# An antibody Fv against a HIRAN domain-containing protein

The Fv covered a mostly helical patch on a bacterial HIRAN domain-containing protein, along with a neighbouring loop and the start of a strand. Part of this surface was hydrophobic, and part was lined with acidic side chains. All structures and binding changes described here were computed, not measured at the bench.

Target sequence: MNTMQYQPSRHIMDFHLAGFAYCDGLDVIEELRLGQAVQLVREEGNPHDPDAVAVLYKNTKIGYVPAQYNGLFSTLLYYGHGDILEARIQMVNLETHPERQFRVVVKVTDARGDVGA

Starting design: VH: QVQLVQSGAEVKKPGASVKVSCKAFGYTSKAYTIHWVRQAPGQGLEWVGWIHMLIVMTNYAQKFQGRVTMTRDTSISTAYMELSRLRSDDTAVYYCARSKGRRVKDMIWGQGTMVTVSS VL: DIQMTQSPSSVSASVGDRVTIACRASESVGSYLNWYQQRPGKAPQLLIYAASKLASGVPSRFSGSGSGTDFTLTINSLQPEDFATYYCQQLNLPPITFGGGTKLEIK

Predicted complex (target, then binder):
């Protein structure tokens, strides 16, 4: 019944990628460039944080959403709304502290109609 | 042809420092890690730490924390390991070894550098 | 730290024998485990990576198996050139740790 319409993507959050040194991002380090798409995947079995959200490049885990920001994404992913999220590498700075070398930006599909009221 | 060539043998007195170099040949990418591993005479392999050649990333085994510094000069594809406050039980062959990541299918080792600490 | 326990510490065997070397991790390392061969006076050489995959140029008589905490290196038809010391290594978490080694002697 519903027709497909263009829906803009809106910035919702950005963060430094957490835990890069403990994941497999070095396997794909030369591909991790500005604008590359990443996926947010809920890690339900994580023994340290049941709300942990992993960040994957293709099939490679490269890090996590920091714990202080993961609640929103964990909830959306748990209820099957991952399709409205678009995550991309926002910044790559290989010359700084390991916890500040990558930033990820997440945008969300804005499904609000025009309300002339 | 991919290979790692290390600096020559060193003889040091207790309390001194040593700096071992590891130069890579035949690589076109800097996207690899250099591990430092030592082996005392007649003993097994002991990991000292690692440094990445492209991204700022180091990790040292707790035993060496505060005494080891790993650096690199990317313009000449060379990694360095400096161990300070040497003592006789630091006598070992020190190897560098190259890996891309944790699933290492092409781990390449240097020839080793003998470091002898004696008074 | 993840401790790697290797057994036996030494083994004597004849040419043609099947030899099995065990490696146990103190906590799960998944499949992030390598096996190395070290001949006297030489640097170690990679035999097996990712627990079970043969490194380039390694004869098919070598095989690795296991995941998690229990791993095995098997040599199915021992040759004279297999006289060496063998080490397992976990790469799951720093500090990277090695097993204590297994010295293989040919009878």
């Amino acid at each position: 019944m519903n027709t497909m319409q263009y829906q803009p993507s809106r910035h919702i959050m950005d963060f430094h990628l957490a835990g890069f040194a403990y994941c497999d991002g070095l396997d794909v380090i030369e591909e991790l460039r500005l604008g590359q798409a990443v996926q947010l995947v809920r890690e339900e079995g994580n023994p340290h944080d049941p709300d942990a959200v992993a960040v994957l490049y293709k099939n490679t885990k490269i890090g996590y959403v920091p714990a202080q920001y993961n609640g929103l994404f964990s909830t959306l992913l748990y209820y099957g709304h991952g399709d409205i999220l678009e995550a991309r590498i926002q910044m790559v700075n290989l010359e700084t502290h390991p916890e500040r070398q990558f930033r990820v930006v997440v945008k969300v599909t804005d499904a609000r109609g025009d309300v002339g009221a | 042809q991919v290979q790692l060539v290390q600096s020559g043998a060193e003889v040091k007195k207790p309390g001194a420092s040593v700096k071992v170099s590891c130069k890579a040949f035949g690589y076109t990418s800097k996207a690899y890690t250099i591990h430092w591993v030592r082996q005392a005479p007649g003993q097994g392999l002991e990991w000292v730490g690692w440094i990445h050649m492209l991204i700022v990333m180091t990790n040292y085994a707790q035993k060496f924390q505060g005494r080891v510094t790993m650096t690199r000069d990317t313009s000449i594809s060379t990694a360095y390991m400096e161990l300070s406050r040497l003592r006789s039980d630091d006598t070992a062959v020190y190897y560098c070894a190259r890996s891309k990541g944790r699933r290492v299918k092409d781990m390449i080792w240097g020839q080793g550098t003998m470091v002898t600490v004696s008074s | 730290d993840i401790q790697m326990t290797q057994s036996p510490s030494s083994v004597s065997a004849s040419v043609g024998d099947r030899v099995t070397i065990a490696c146990r991790a103190s906590e799960s390392v998944g499949s992030y485990l390598n096996w190395y061969q070290q001949r006297p006076g030489k640097a170690p050489q990679l035999l097996i990576y990712a627990a079970s995959k043969l490194a380039s140029g390694v004869p098919s008589r070598f095989s690795g198996s296991g995941s998690g905490t229990d791993f095995t290196l098997t040599i199915n038809s021992l040759q004279p050139e297999d006289f060496a010391t063998y080490y397992c290594q976990q790469l799951n978490l720093p500090p990277i740790t090695f097993g204590g080694g297994t010295k293989l002697e040919i009878k």

Binder residues are marked HC (heavy chain) or LC (light chain), and numbering is sequential along each chain.

In the starting model, CDR-H2 covered the target's hydrophobic Phe20, Ala21, Leu26, Ile29, Leu94 and Phe102. CDR-H1 met target Glu30, while CDR-H3 faced Asp24 and Asp27. The light chain reached target Asp24 through LC Tyr32 and target Tyr22 through LC Leu93. Each trial was compared with the working design, the best variant up to that point.

## CDR-H2 and CDR-H3 around target Ala21 and Asp24

The first trial combined HC H52Y and HC M57V, and predicted affinity decreased sharply. HC His52 had rested against target Leu26, and HC Met57 against Phe20, Ala21 and Leu26. The variant could not be placed reliably on the target. Tyrosine may have crowded the site, or valine may have lacked methionine's reach, but the two effects could not be separated.

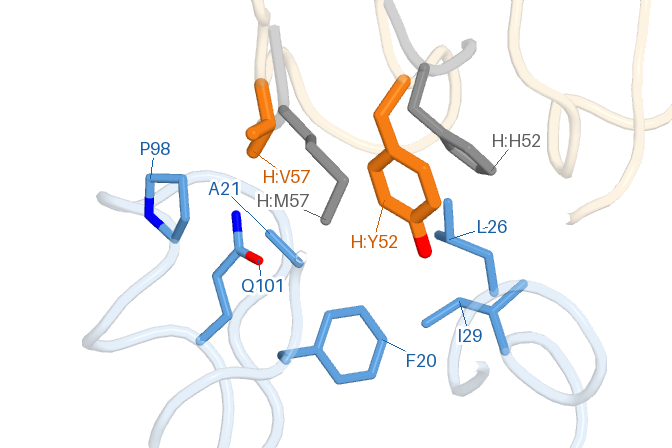
HC H52Y and M57V laid onto the earlier pose near target Phe20, Ala21 and Leu26, with old side chains gray, new ones orange and target residues blue. These views use one predicted model apiece and draw its polar contacts as dashes; the text follows the consensus of the predictions, so the two can differ.

With HC R102N, predicted affinity increased. The arginine had formed a salt bridge with target Asp24, whereas the asparagine hydrogen-bonded to the backbone of Ala21 and lay against Leu26. HC Arg103 took over the salt bridge, and HC Trp50 also met target Leu26. The shorter side chain apparently allowed a closer fit without sacrificing the charge pair. This variant became the working design.

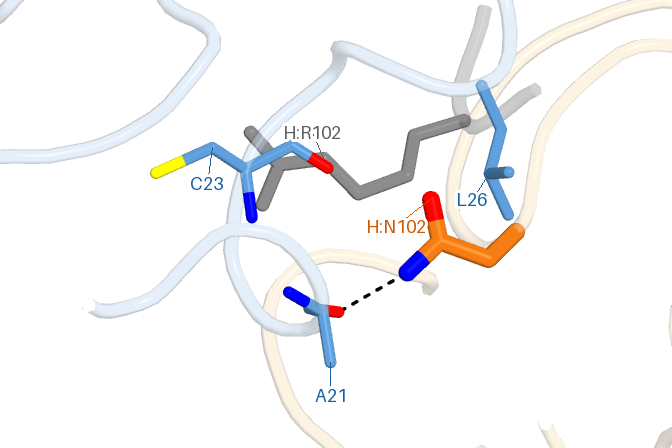
HC R102N beside target Ala21, Cys23 and Leu26, with the old binder laid onto the new pose.

The same mutation one position along, HC R103N, was expected to reduce affinity greatly. It removed the arginine now paired with target Asp24, and no dependable binding geometry emerged. A short, neutral amide probably offered neither the reach nor the charge to engage that carboxylate.

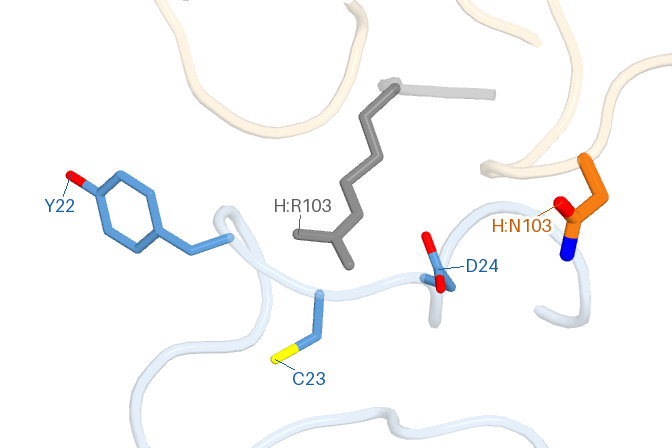
HC R103N laid onto the earlier pose, with target Tyr22, Cys23 and Asp24.

## The helical face from target Phe20 to Glu30

In CDR-H1, HC S29K lowered predicted affinity. The serine had hydrogen-bonded to target Glu30, while the lysine found no lasting partner. Although its charge complemented the glutamate, the long, flexible side chain seemed less suited to this spacing than a small hydroxyl.

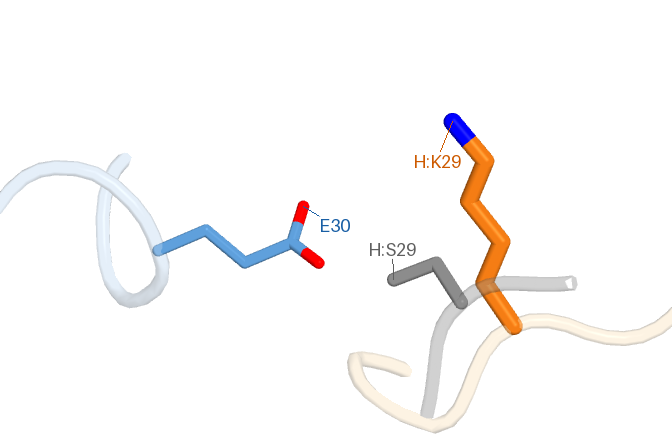
HC S29K next to target Glu30.

Predicted affinity also decreased when HC W50N was paired with HC N102L. HC Asn50 lost the tryptophan's contact with target Leu26, and HC Leu102 only grazed Ala21 and Leu26, its side chain unable to hydrogen-bond as asparagine had. HC Arg103 gained some packing against target Asp24. Either the missing ring or the missing hydrogen bond could have accounted for the decline.

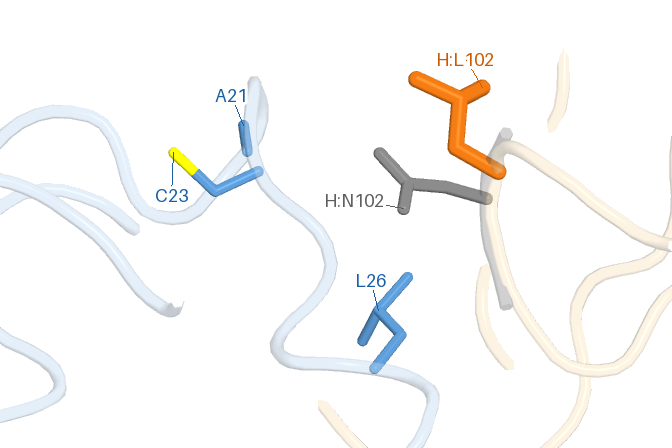
HC N102L with target Ala21, Cys23 and Leu26.

HC M57G, tried alone, brought a large decrease in predicted affinity. Glycine removed the side chain that had covered target Phe20 and Ala21, and the complex could no longer be modelled with confidence. Lost hydrophobic contact was a likely cause, though a more flexible backbone may have contributed.

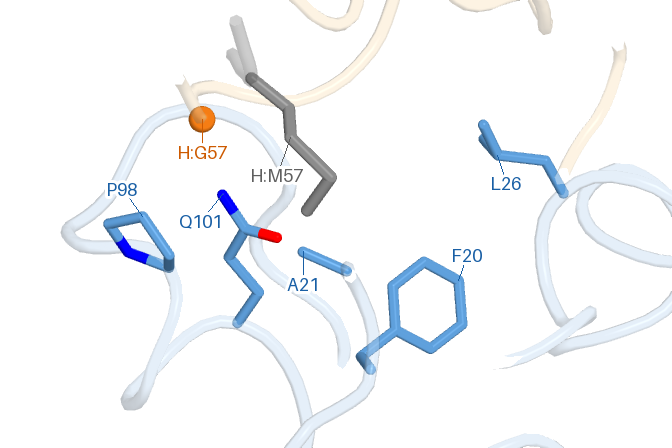
HC M57G among target Phe20, Ala21, Leu26, Pro98 and Gln101.

## CDR-H3 at target Asp24

HC R103H was expected to reduce affinity. The histidine still touched target Asp24 and hydrogen-bonded to it, and HC Asn102 added a bond to the backbone of target Cys23, but the salt bridge was gone. Being mostly uncharged at neutral pH, histidine appeared to be only a partial substitute for arginine.

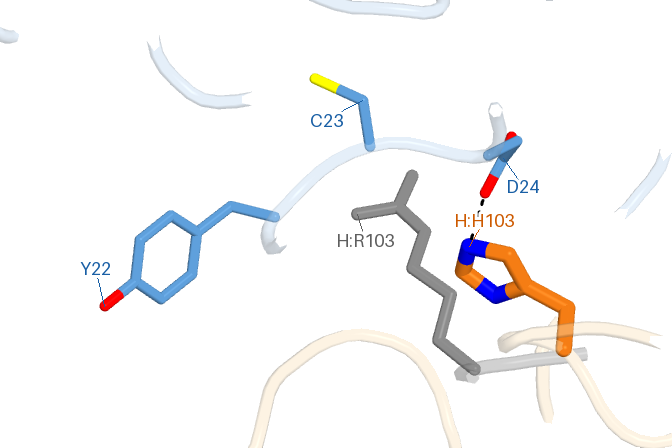
HC R103H facing target Tyr22, Cys23 and Asp24.

The next trial joined HC T33S to HC R103D, and predicted affinity fell steeply. HC Thr33 had only brushed target Leu26, whereas HC Arg103 had held Asp24. The variant had no convincing placement. Repulsion between the new aspartate and target Asp24 would fit the other results at HC position 103, although a contribution from T33S could not be excluded.

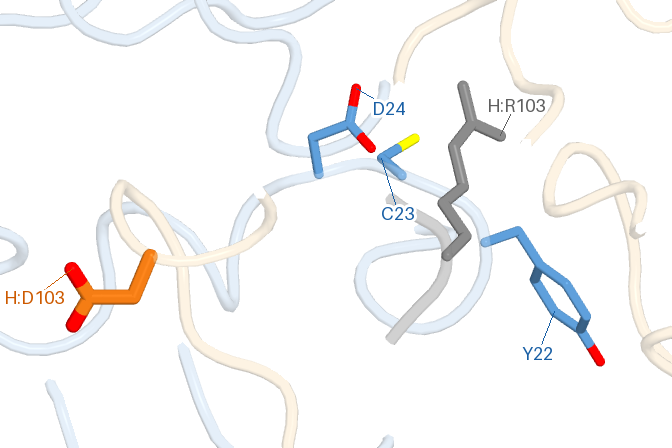
HC R103D laid onto the earlier pose near target Tyr22, Cys23 and Asp24.

## The hydrophobic patch and target Asp27

HC I55R was expected to reduce affinity severely. The isoleucine had nestled among target Phe20, Leu94, Gln101 and Phe102, and with arginine there the binder's position became uncertain. This largely nonpolar site probably could not accommodate a longer side chain whose charge needed water or an acidic partner.

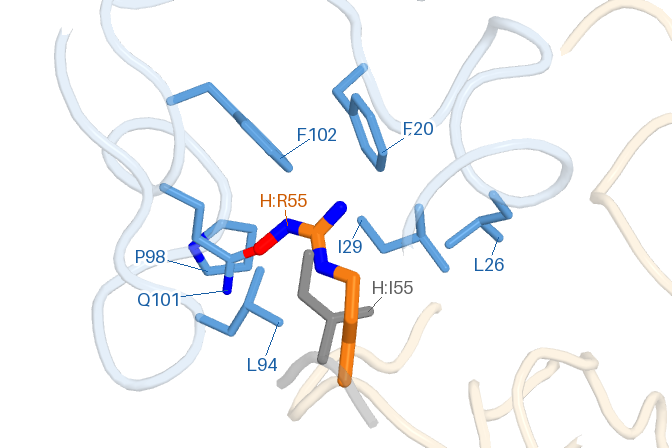
HC I55R with target Phe20, Leu94, Gln101, Phe102 and their neighbours.

With HC G101S, predicted affinity decreased. The glycine had made only glancing contact with target Leu26 and Asp27, and the serine gained a hydrogen bond to Asp27, so the contacts did not explain the result. Glycine may have permitted a loop conformation that was less comfortable with a side chain.

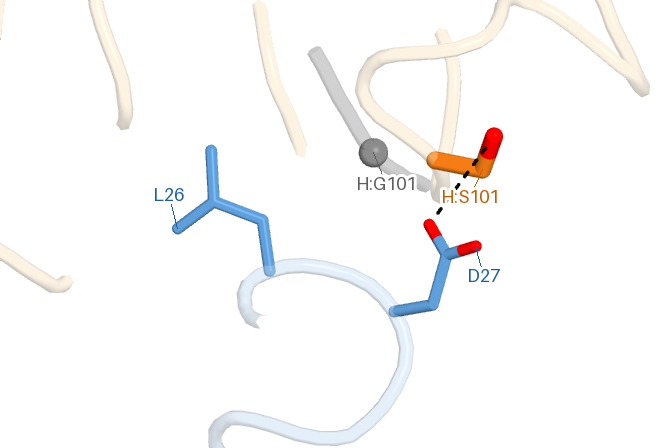
HC G101S beside target Leu26 and Asp27.

HC M57A caused a large drop in predicted affinity. Without methionine's contact with target Phe20 and Ala21, the model again gave no trustworthy arrangement. Because alanine lacks glycine's unusual flexibility, this pointed to the loss of the long hydrophobic side chain as the problem the two mutations shared.

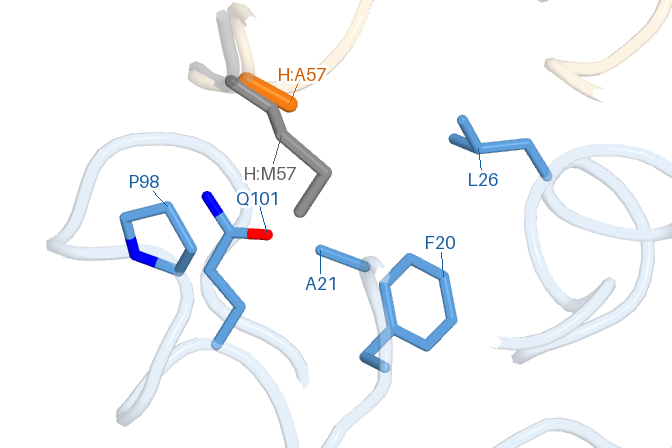
HC M57A near target Phe20, Ala21 and Leu26.

## The edges at target Leu94 and Tyr22

Together, HC L54I and HC T58E were expected to enhance affinity. HC Leu54 had touched target Ile29 and Leu94, while the isoleucine kept only Leu94. Neither threonine nor glutamate at HC position 58 engaged the target consistently, so the contacts offered no clear reason for the gain. Both mutations were carried into the working design.

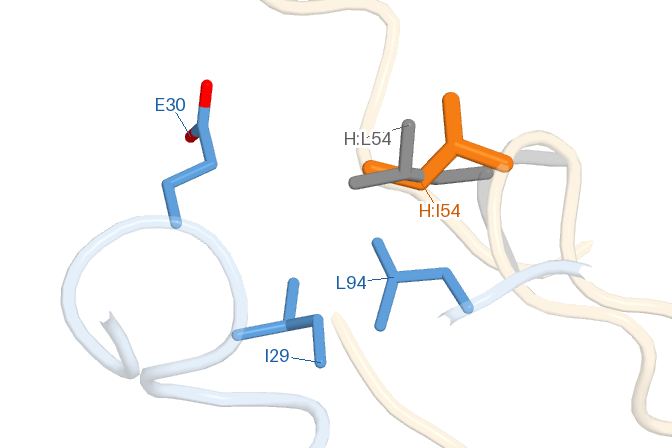
HC L54I with target Ile29, Glu30 and Leu94.

In CDR-L3, LC P95S increased predicted affinity. Neither the proline nor the serine made a persistent contact with the target, but LC Leu93 regained the packing against target Tyr22 seen in the starting model. Releasing proline's backbone constraint may have let the loop settle against the ring. This mutation also joined the working design.

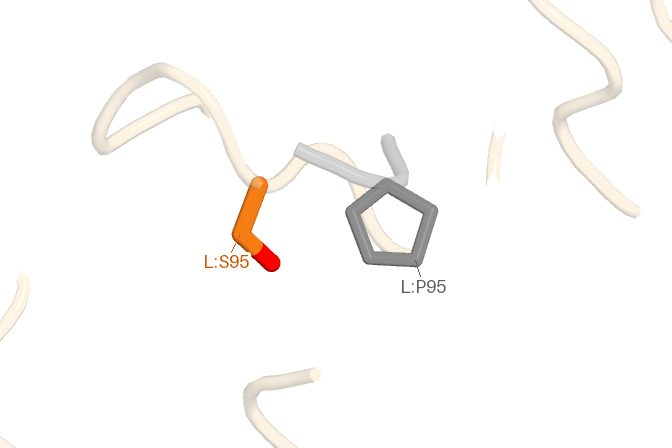
LC P95S, with no target residue close enough to be drawn.

The reversion HC I54L left predicted affinity essentially unchanged. Leucine recovered the contact with target Ile29 and kept Leu94, so either isomer seemed adequate. This suggested that HC T58E had mattered more in the earlier pair, although the comparison now included LC P95S. The working design retained HC Ile54.

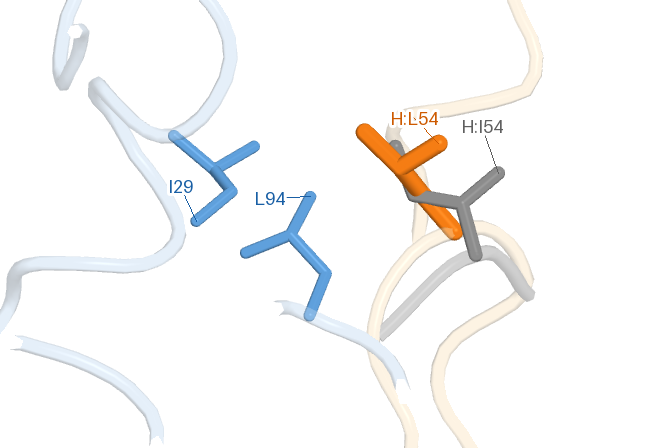
HC I54L beside target Ile29 and Leu94.

## The target's Leu94 loop and acidic rim

Combining HC V56Y with HC G101R decreased predicted affinity. The tyrosine preserved valine's backbone hydrogen bonds to target Leu94 and Gln101 and its contact with Glu95, and also reached Pro98. HC Arg101 lay against target Asp27, which the glycine had scarcely touched.

Nearby contacts shifted as well. HC Lys100 lost its packing against target Asp27, and HC Asn102 and HC Arg103 lost their bonds to the target backbone at Ala21 and Tyr22. New contacts with target Ile29, Asp27 and Asp24 evidently did not compensate. A disturbed CDR-H3 would agree with the HC G101S result, but neither mutation was tested alone.

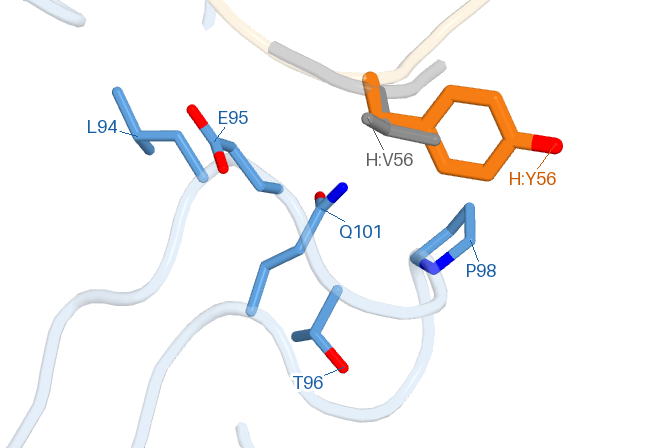
HC V56Y along target Leu94, Glu95, Thr96, Pro98 and Gln101.

HC T33N with HC K100R was expected to reduce affinity. HC position 33 stayed in marginal contact with target Leu26. HC Arg100 remained against target Asp27 and added a hydrogen bond to its backbone, but lacked the lysine's salt bridge to Glu30. Losing that pair was a plausible cause, though T33N may have shared in the effect.

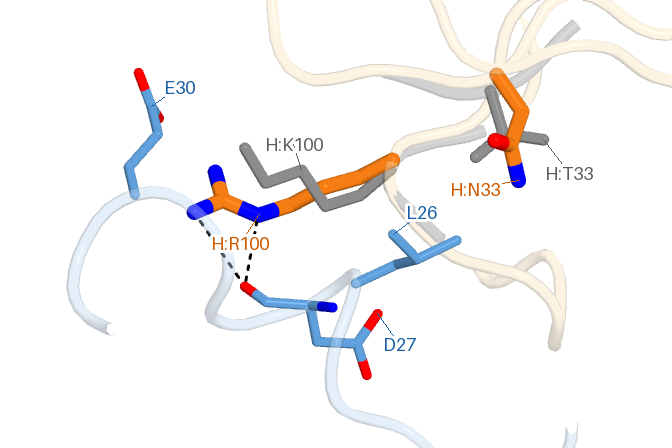
HC K100R and T33N with target Leu26, Asp27 and Glu30.

## The whole interface

The best design carried HC R102N, HC L54I, HC T58E and LC P95S. Its interface was modelled with confidence, and its predicted affinity was far higher than that of the starting design.

Final design: VH: QVQLVQSGAEVKKPGASVKVSCKAFGYTSKAYTIHWVRQAPGQGLEWVGWIHMIIVMENYAQKFQGRVTMTRDTSISTAYMELSRLRSDDTAVYYCARSKGNRVKDMIWGQGTMVTVSS VL: DIQMTQSPSSVSASVGDRVTIACRASESVGSYLNWYQQRPGKAPQLLIYAASKLASGVPSRFSGSGSGTDFTLTINSLQPEDFATYYCQQLNLPSITFGGGTKLEIK

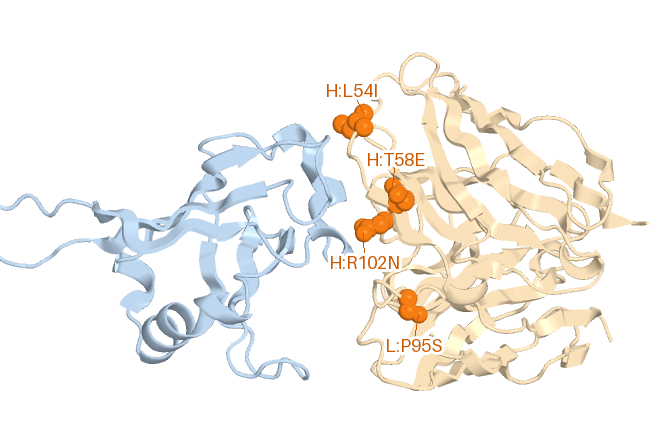
The final complex, with the target pale blue, the binder pale orange and side chains that differ from the start as orange spheres.

On the hydrophobic patch, the predictions favored nonpolar side chains with enough reach: HC Met57 over target Phe20 and Ala21, and HC Ile55 against Leu94 and Phe102. HC Trp50 and HC His52 supplied rings against target Leu26, though each was changed only as part of a pair. HC position 54 accepted leucine or isoleucine, and HC Val56 held the target loop through backbone hydrogen bonds.

Along the acidic rim, they favored precisely placed positive charges, with HC Arg103 at target Asp24, HC Lys100 at Glu30 and, in the final model, HC Lys105 at Asp27. Smaller residues suited the neighbouring sites: glycine at HC 101, asparagine at HC 102 to bond with the target backbone, and serine at HC 29 for target Glu30. LC Ser95, and possibly HC Glu58, appeared to help indirectly, while LC Leu93 and LC Pro94 covered target Tyr22.

The predictions argued against shortening HC Met57, placing a bulky charged residue at HC 55, neutralizing or reversing the charge at HC 103, and enlarging HC Gly101. Even on this acidic surface, an extra positive charge or hydrogen bond did not by itself raise predicted affinity.